The site on this DUF551 domain-containing protein posed a mixed chemical problem: aromatic side chains on its strands lay among arginines, with acidic residues in nearby loops. A binder had to cover nonpolar rings while accommodating charges of both signs.

Target sequence: MIECMRTVARKPEFGRWIPVSERLPDPETEVLITARRKYKSGRCVDTITTALYEDGNISERDSCWNWVDIDGEYDEENDCYIVPEGWWENRHFNPDEVYNNLVDDEVIAWMPLPEPYRESEEK

Starting nanobody: QVQLQESGGGLVQPGGSLRLSCAASGFTEDINAMRWYRQAPGEEREFVAFIKWSGDRTNYADSVKGRFTISRDNGKNTLYLQMNSLKPEDTAVYFCVAETYSYDYSWGQGTQVTVSS

All structures and outcomes here were predicted, and none was tested experimentally. Positions were numbered sequentially along each chain, without an antibody numbering scheme. Each step changed the template, meaning the best binder so far.

Step 1 changed K to N at position 52 and R to I at position 57, both in CDR2. The predicted outcome was a large loss of binding, with no reliable pose. Binder K52 had hydrogen-bonded to target N101 and the L102 backbone and formed a salt bridge with D104, while binder R57 had rested against target I70. Shorter, neutral asparagine probably could not sustain the lysine's network.

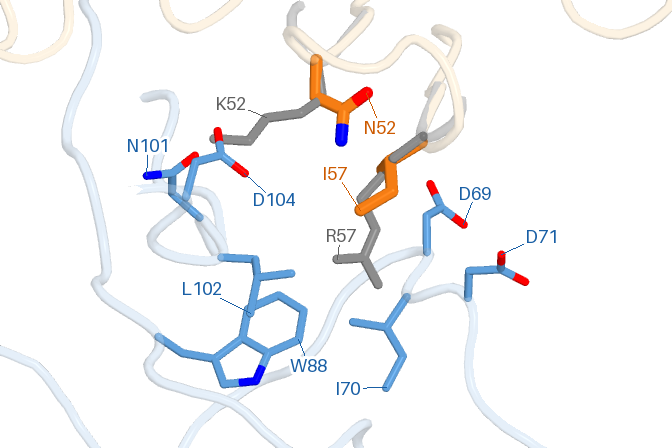
K to N at 52 and R to I at 57, overlaid on the earlier pose near target I70, N101 and D104, with old side chains gray, new ones orange and target residues blue. Dashes in these pictures mark polar contacts in a single prediction; some don't hold up in repeat predictions, and the text doesn't count them.

Step 2 changed E to T at position 29 in CDR1, and Y to V at 103 and Y to L at 105 in CDR3. This was a steep downgrade to modelled binding and left the pose uncertain. Binder E29 had touched target Y39 and K40, and the tyrosines had covered target R91 and F93. Valine could not reproduce position 103's hydrogen bonds to target T49 and E89, one possible cost.

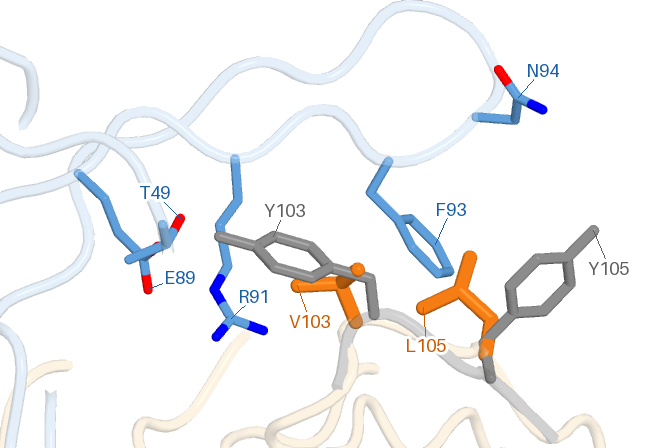
Y to V at 103 and Y to L at 105, overlaid on the earlier pose near target E89, R91 and F93.

With step 3, R to H at position 57 and Y to V at 105, the predicted complex seemed more tightly bound. Histidine traded contact with target I70 for hydrogen bonds to D71 and the D69 backbone, plausibly suiting that acidic loop. Valine still covered target F93, suggesting that a ring was unnecessary there. Both changes entered the template.

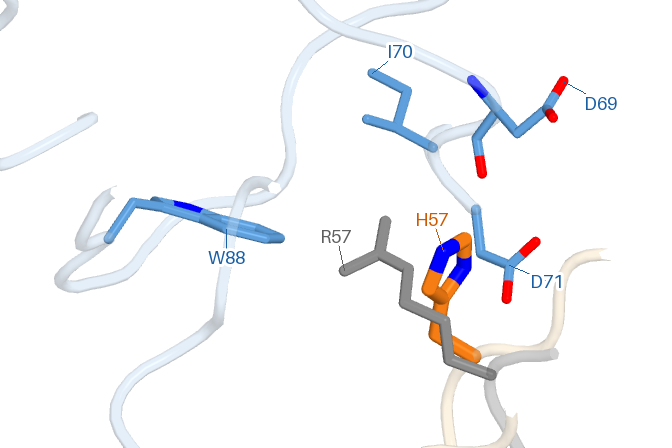
R to H at 57 beside target D69, I70 and D71.

Step 4 changed D to E at position 30, R to I at 35 and T to W at 100. The computed outcome was a large loss of binding. In a shifted pose, binder E30 paired with target R43 instead of touching Y39. Position 35 lost target F93 and a salt bridge to E97, and position 100 lost its backbone hydrogen bond to target R91. Neither new hydrophobic residue found a steady partner.

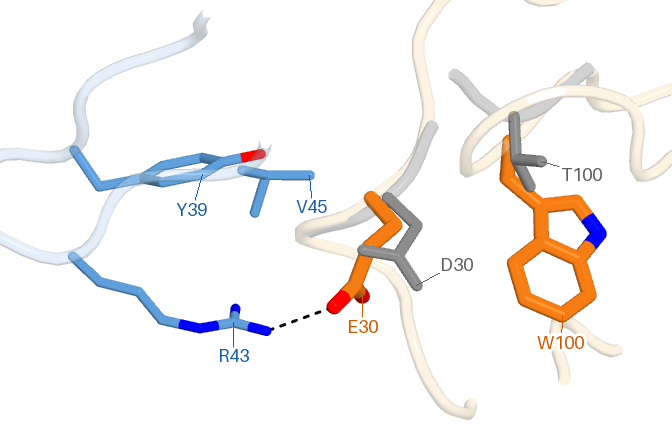
D to E at 30 and T to W at 100 near target Y39 and R43, with the old binder overlaid on the new pose.

Step 5, N to F at position 32 and H to R at 57, was a downgrade to predicted binding. In CDR1, phenylalanine replaced hydrogen bonds to target Y99 and N101 with packing against those residues and R91. Arginine left target D69 and D71 for the N100 backbone, and binder Y101 lost its backbone bond to target R91. The added packing apparently did not compensate.

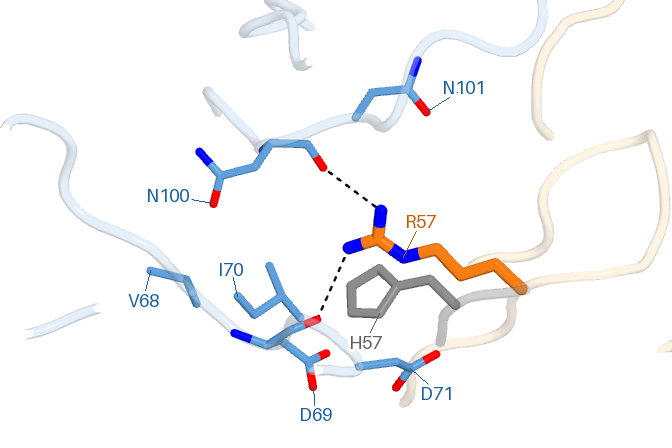
H to R at 57 beside target D69, D71 and N100.

With step 6, K to V at position 52, S to N at 54 and Y to E at 101, the modelled complex seemed far more loosely bound. No dependable pose emerged. Binder K52 and Y101 had both bonded to target D104, which binder S54 only grazed. Removing a positive charge and adding a negative one near that aspartate was probably unfavorable.

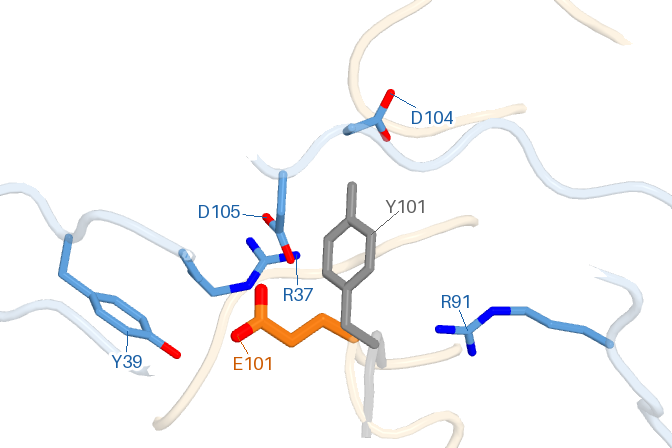
Y to E at 101, overlaid on the earlier pose near target R37, R91 and D104.

Step 7 changed E to Y at position 29, D to Q at 30, F to L at 50 and E to P at 99. The outcome was a large predicted loss, and the binder could not be placed reliably. The first two positions had contacted target Y39, and the others target Y99. Proline also removed the carboxylate that paired with target R91 and may have distorted CDR3.

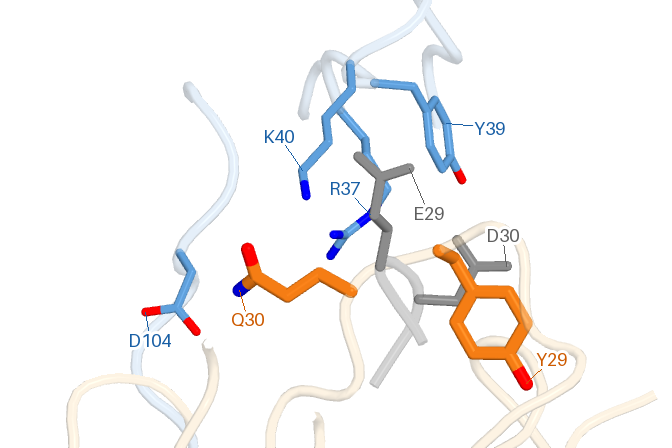
E to Y at 29 and D to Q at 30, overlaid on the earlier pose near target Y39 and K40.

Step 8 combined A to I at position 33, R to Y at 35, E to V at 99 and Y to F at 103. It was a severe downgrade to expected binding, without a trustworthy pose. The original residues had faced target R91, F93 and Y99. Losing the salt bridges from binder R35 to target E97 and binder E99 to target R91 was a plausible cause.

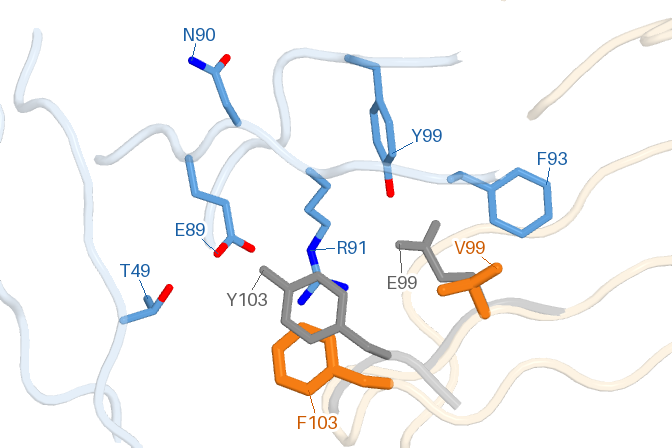
Y to F at 103 and E to V at 99, overlaid on the earlier pose near target R91, F93 and Y99.

With step 9, E to Y at position 29, N to H at 32, S to A at 54 and Y to S at 101, the predicted complex seemed much looser. Its pose was unresolved. Serine was probably too small to replace the ring lying against target R37 and D104, and histidine may have disrupted position 32's bonds to target Y99 and N101.

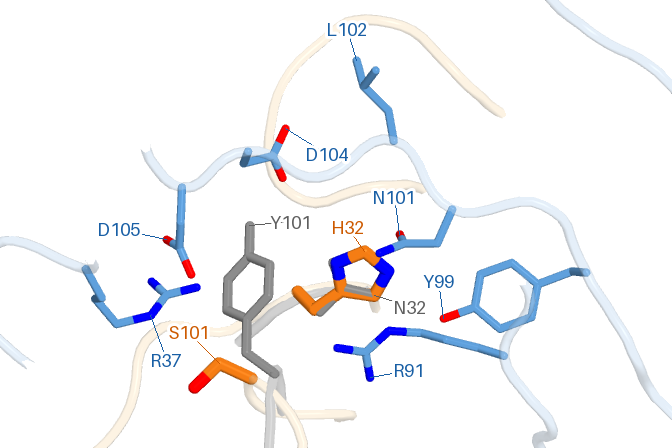
Y to S at 101 and N to H at 32, overlaid on the earlier pose near target R37, Y99 and N101.

Step 10 changed E to D at position 29, N to Y at 32, S to Y at 54 and Y to R at 103. The outcome was a large loss of computed binding. Aspartate kept contact with target Y39 and K40, and binder Y32 bonded to target N101. However, binder K52 lost its hydrogen bonds to target N101 and L102, and the new arginine sat beside target R91, where repulsion was likely.

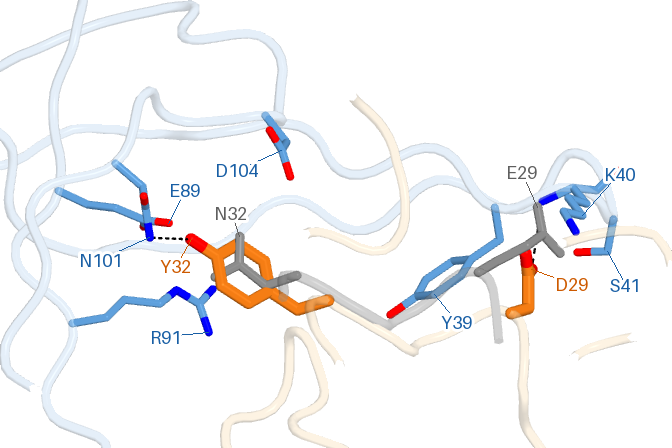
E to D at 29 and N to Y at 32 near target Y39, K40, R91 and N101.

Step 11 combined N to F at position 32, M to L at 34, D to S at 56 and H to R at 57. It was an upgrade to predicted binding and became the template. Phenylalanine lay against target R91 and N101, arginine reached target I70 and the D69 backbone, and position 34 still lacked steady contact. Serine bonded to target D104, whereas aspartate had only brushed target D71. Since the changes at 32 and 57 had fared worse in step 5, the added pair made the difference, plausibly by removing an acid from acidic surroundings.

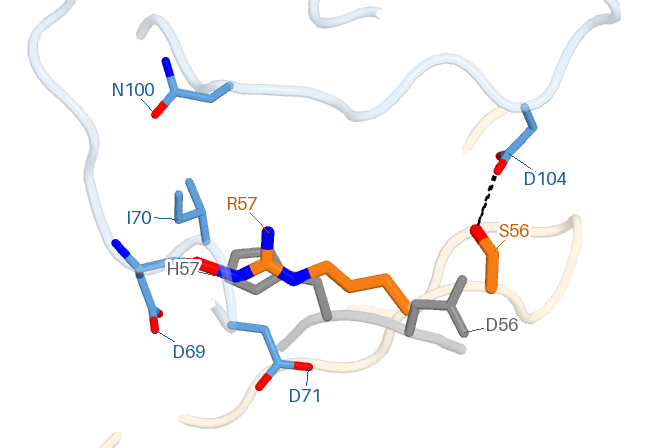
H to R at 57 and D to S at 56 near target D69, D71 and D104.

With step 12, F to K at position 32, S to Y at 54 and V to D at 105, the modelled complex seemed more loosely bound. The pose shifted, with lysine bringing a like charge near target R91 and aspartate losing contact with target F93. Tyrosine met target R37 instead of bonding to D104. Charges apparently substituted poorly for the two nonpolar contacts.

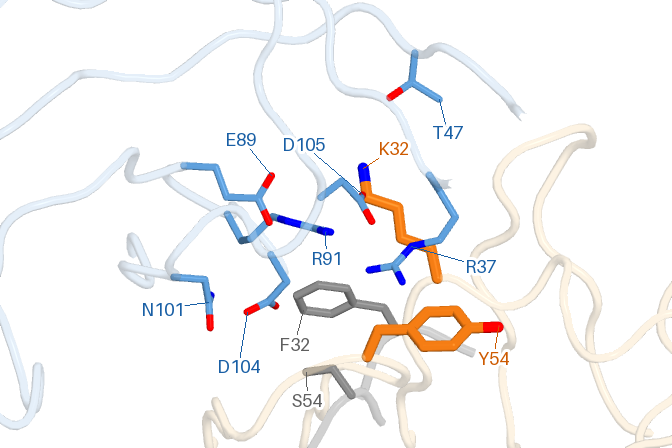
F to K at 32 and S to Y at 54 near target R37, R91 and D104.

Step 13 changed E to Q at position 29, R to S at 35, N to Q at 59 and Y to S at 101. The predicted outcome was a large loss, with no credible pose. Binder E29 had paired with target R43, and binder N59 had bonded to target D69. Neutralizing the glutamate probably hurt, as did leaving small serines to cover target F93 and R37.

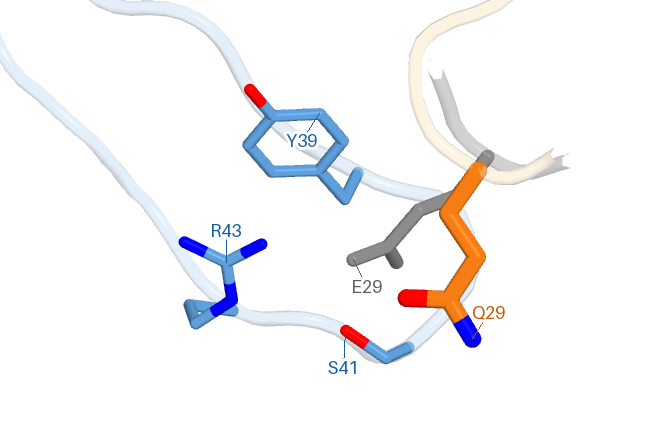
E to Q at 29, overlaid on the earlier pose near target Y39, S41 and R43.

Step 14, N to K at position 59, V to I at 97 and Y to E at 103, was an upgrade to computed binding. Lysine turned a hydrogen bond with target D69 into a salt bridge, and isoleucine stayed against target F93. Glutamate retained contact with target R91 and H92 and added a bond to the H92 backbone. Better charge matching may have helped, though no change was isolated. All three joined the template.

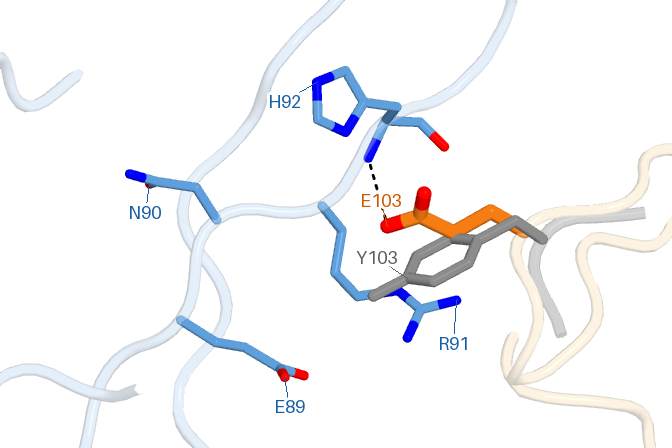
Y to E at 103 beside target R91 and H92.

With step 15, R to L at position 35, K to M at 52, W to D at 53 and Y to E at 101, the predicted complex seemed far more loosely bound. Its arrangement was uncertain. Binder R35 and Y101 had covered target F93 and R37, while binder W53 had no steady partner. Methionine lacked lysine's charged tip, probably breaking the network with target N101, L102 and D104.

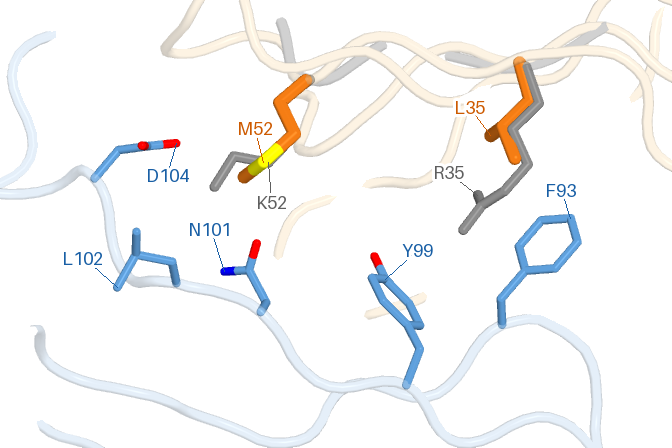
R to L at 35 and K to M at 52, overlaid on the earlier pose near target F93, N101 and D104.

Step 16 changed E to D at position 29, S to Y at 54, R to N at 57 and Y to D at 101. The outcome was a large loss of modelled binding. The binder docked differently: position 29 lost its salt bridge to target R43, position 54 left target D104 for K38 through K40, and position 101 left target R37 and R91 for Y39. The rearrangement obscured any single cause.

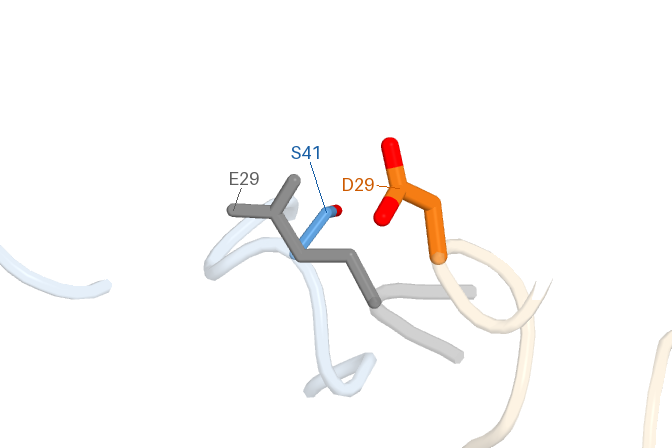
E to D at 29 beside target S41, with the old binder overlaid on the new pose.

The best design was the template from step 14, predicted to bind far better than the start. It carried F32, L34, S56, K59, I97, E103 and V105, with position 57 restored to R.

Final nanobody: QVQLQESGGGLVQPGGSLRLSCAASGFTEDIFALRWYRQAPGEEREFVAFIKWSGSRTKYADSVKGRFTISRDNGKNTLYLQMNSLKPEDTAVYFCIAETYSEDVSWGQGTQVTVSS

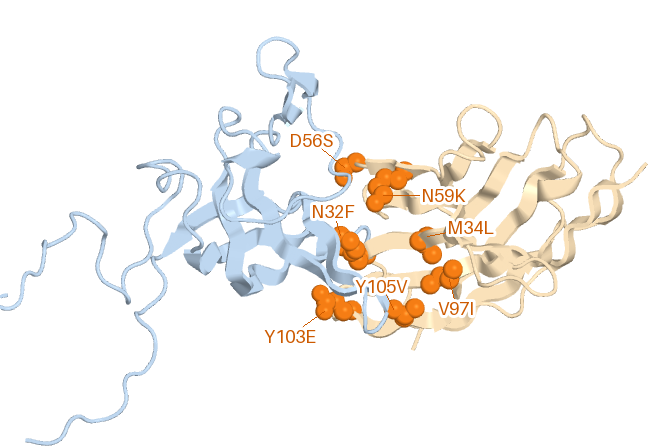
The final complex, with the target pale blue, the binder pale orange and side chains differing from the start as orange spheres.

The predictions favored covering target F93 with binder R35, Y37, I97 and V105, and target Y99 with binder F50. Around target R91, they favored the binder's aromatic F32, acidic E99 and E103, and backbone bonds from positions 100 and 101. The target's acidic loops suited positive charges and small hydrogen-bond donors: binder K52, S54 and S56 at target D104, and binder K59 at target D69. Binder E29 paired with target R43, and the ring of binder Y101 covered target R37.

The predictions disfavored variants with positive charge at binder position 32 or 103, aspartate at 105 or tyrosine at 54, and every variant replacing binder E29, R35, K52, E99 or Y101. Because changes always came in groups, these preferences for individual positions remained inferences.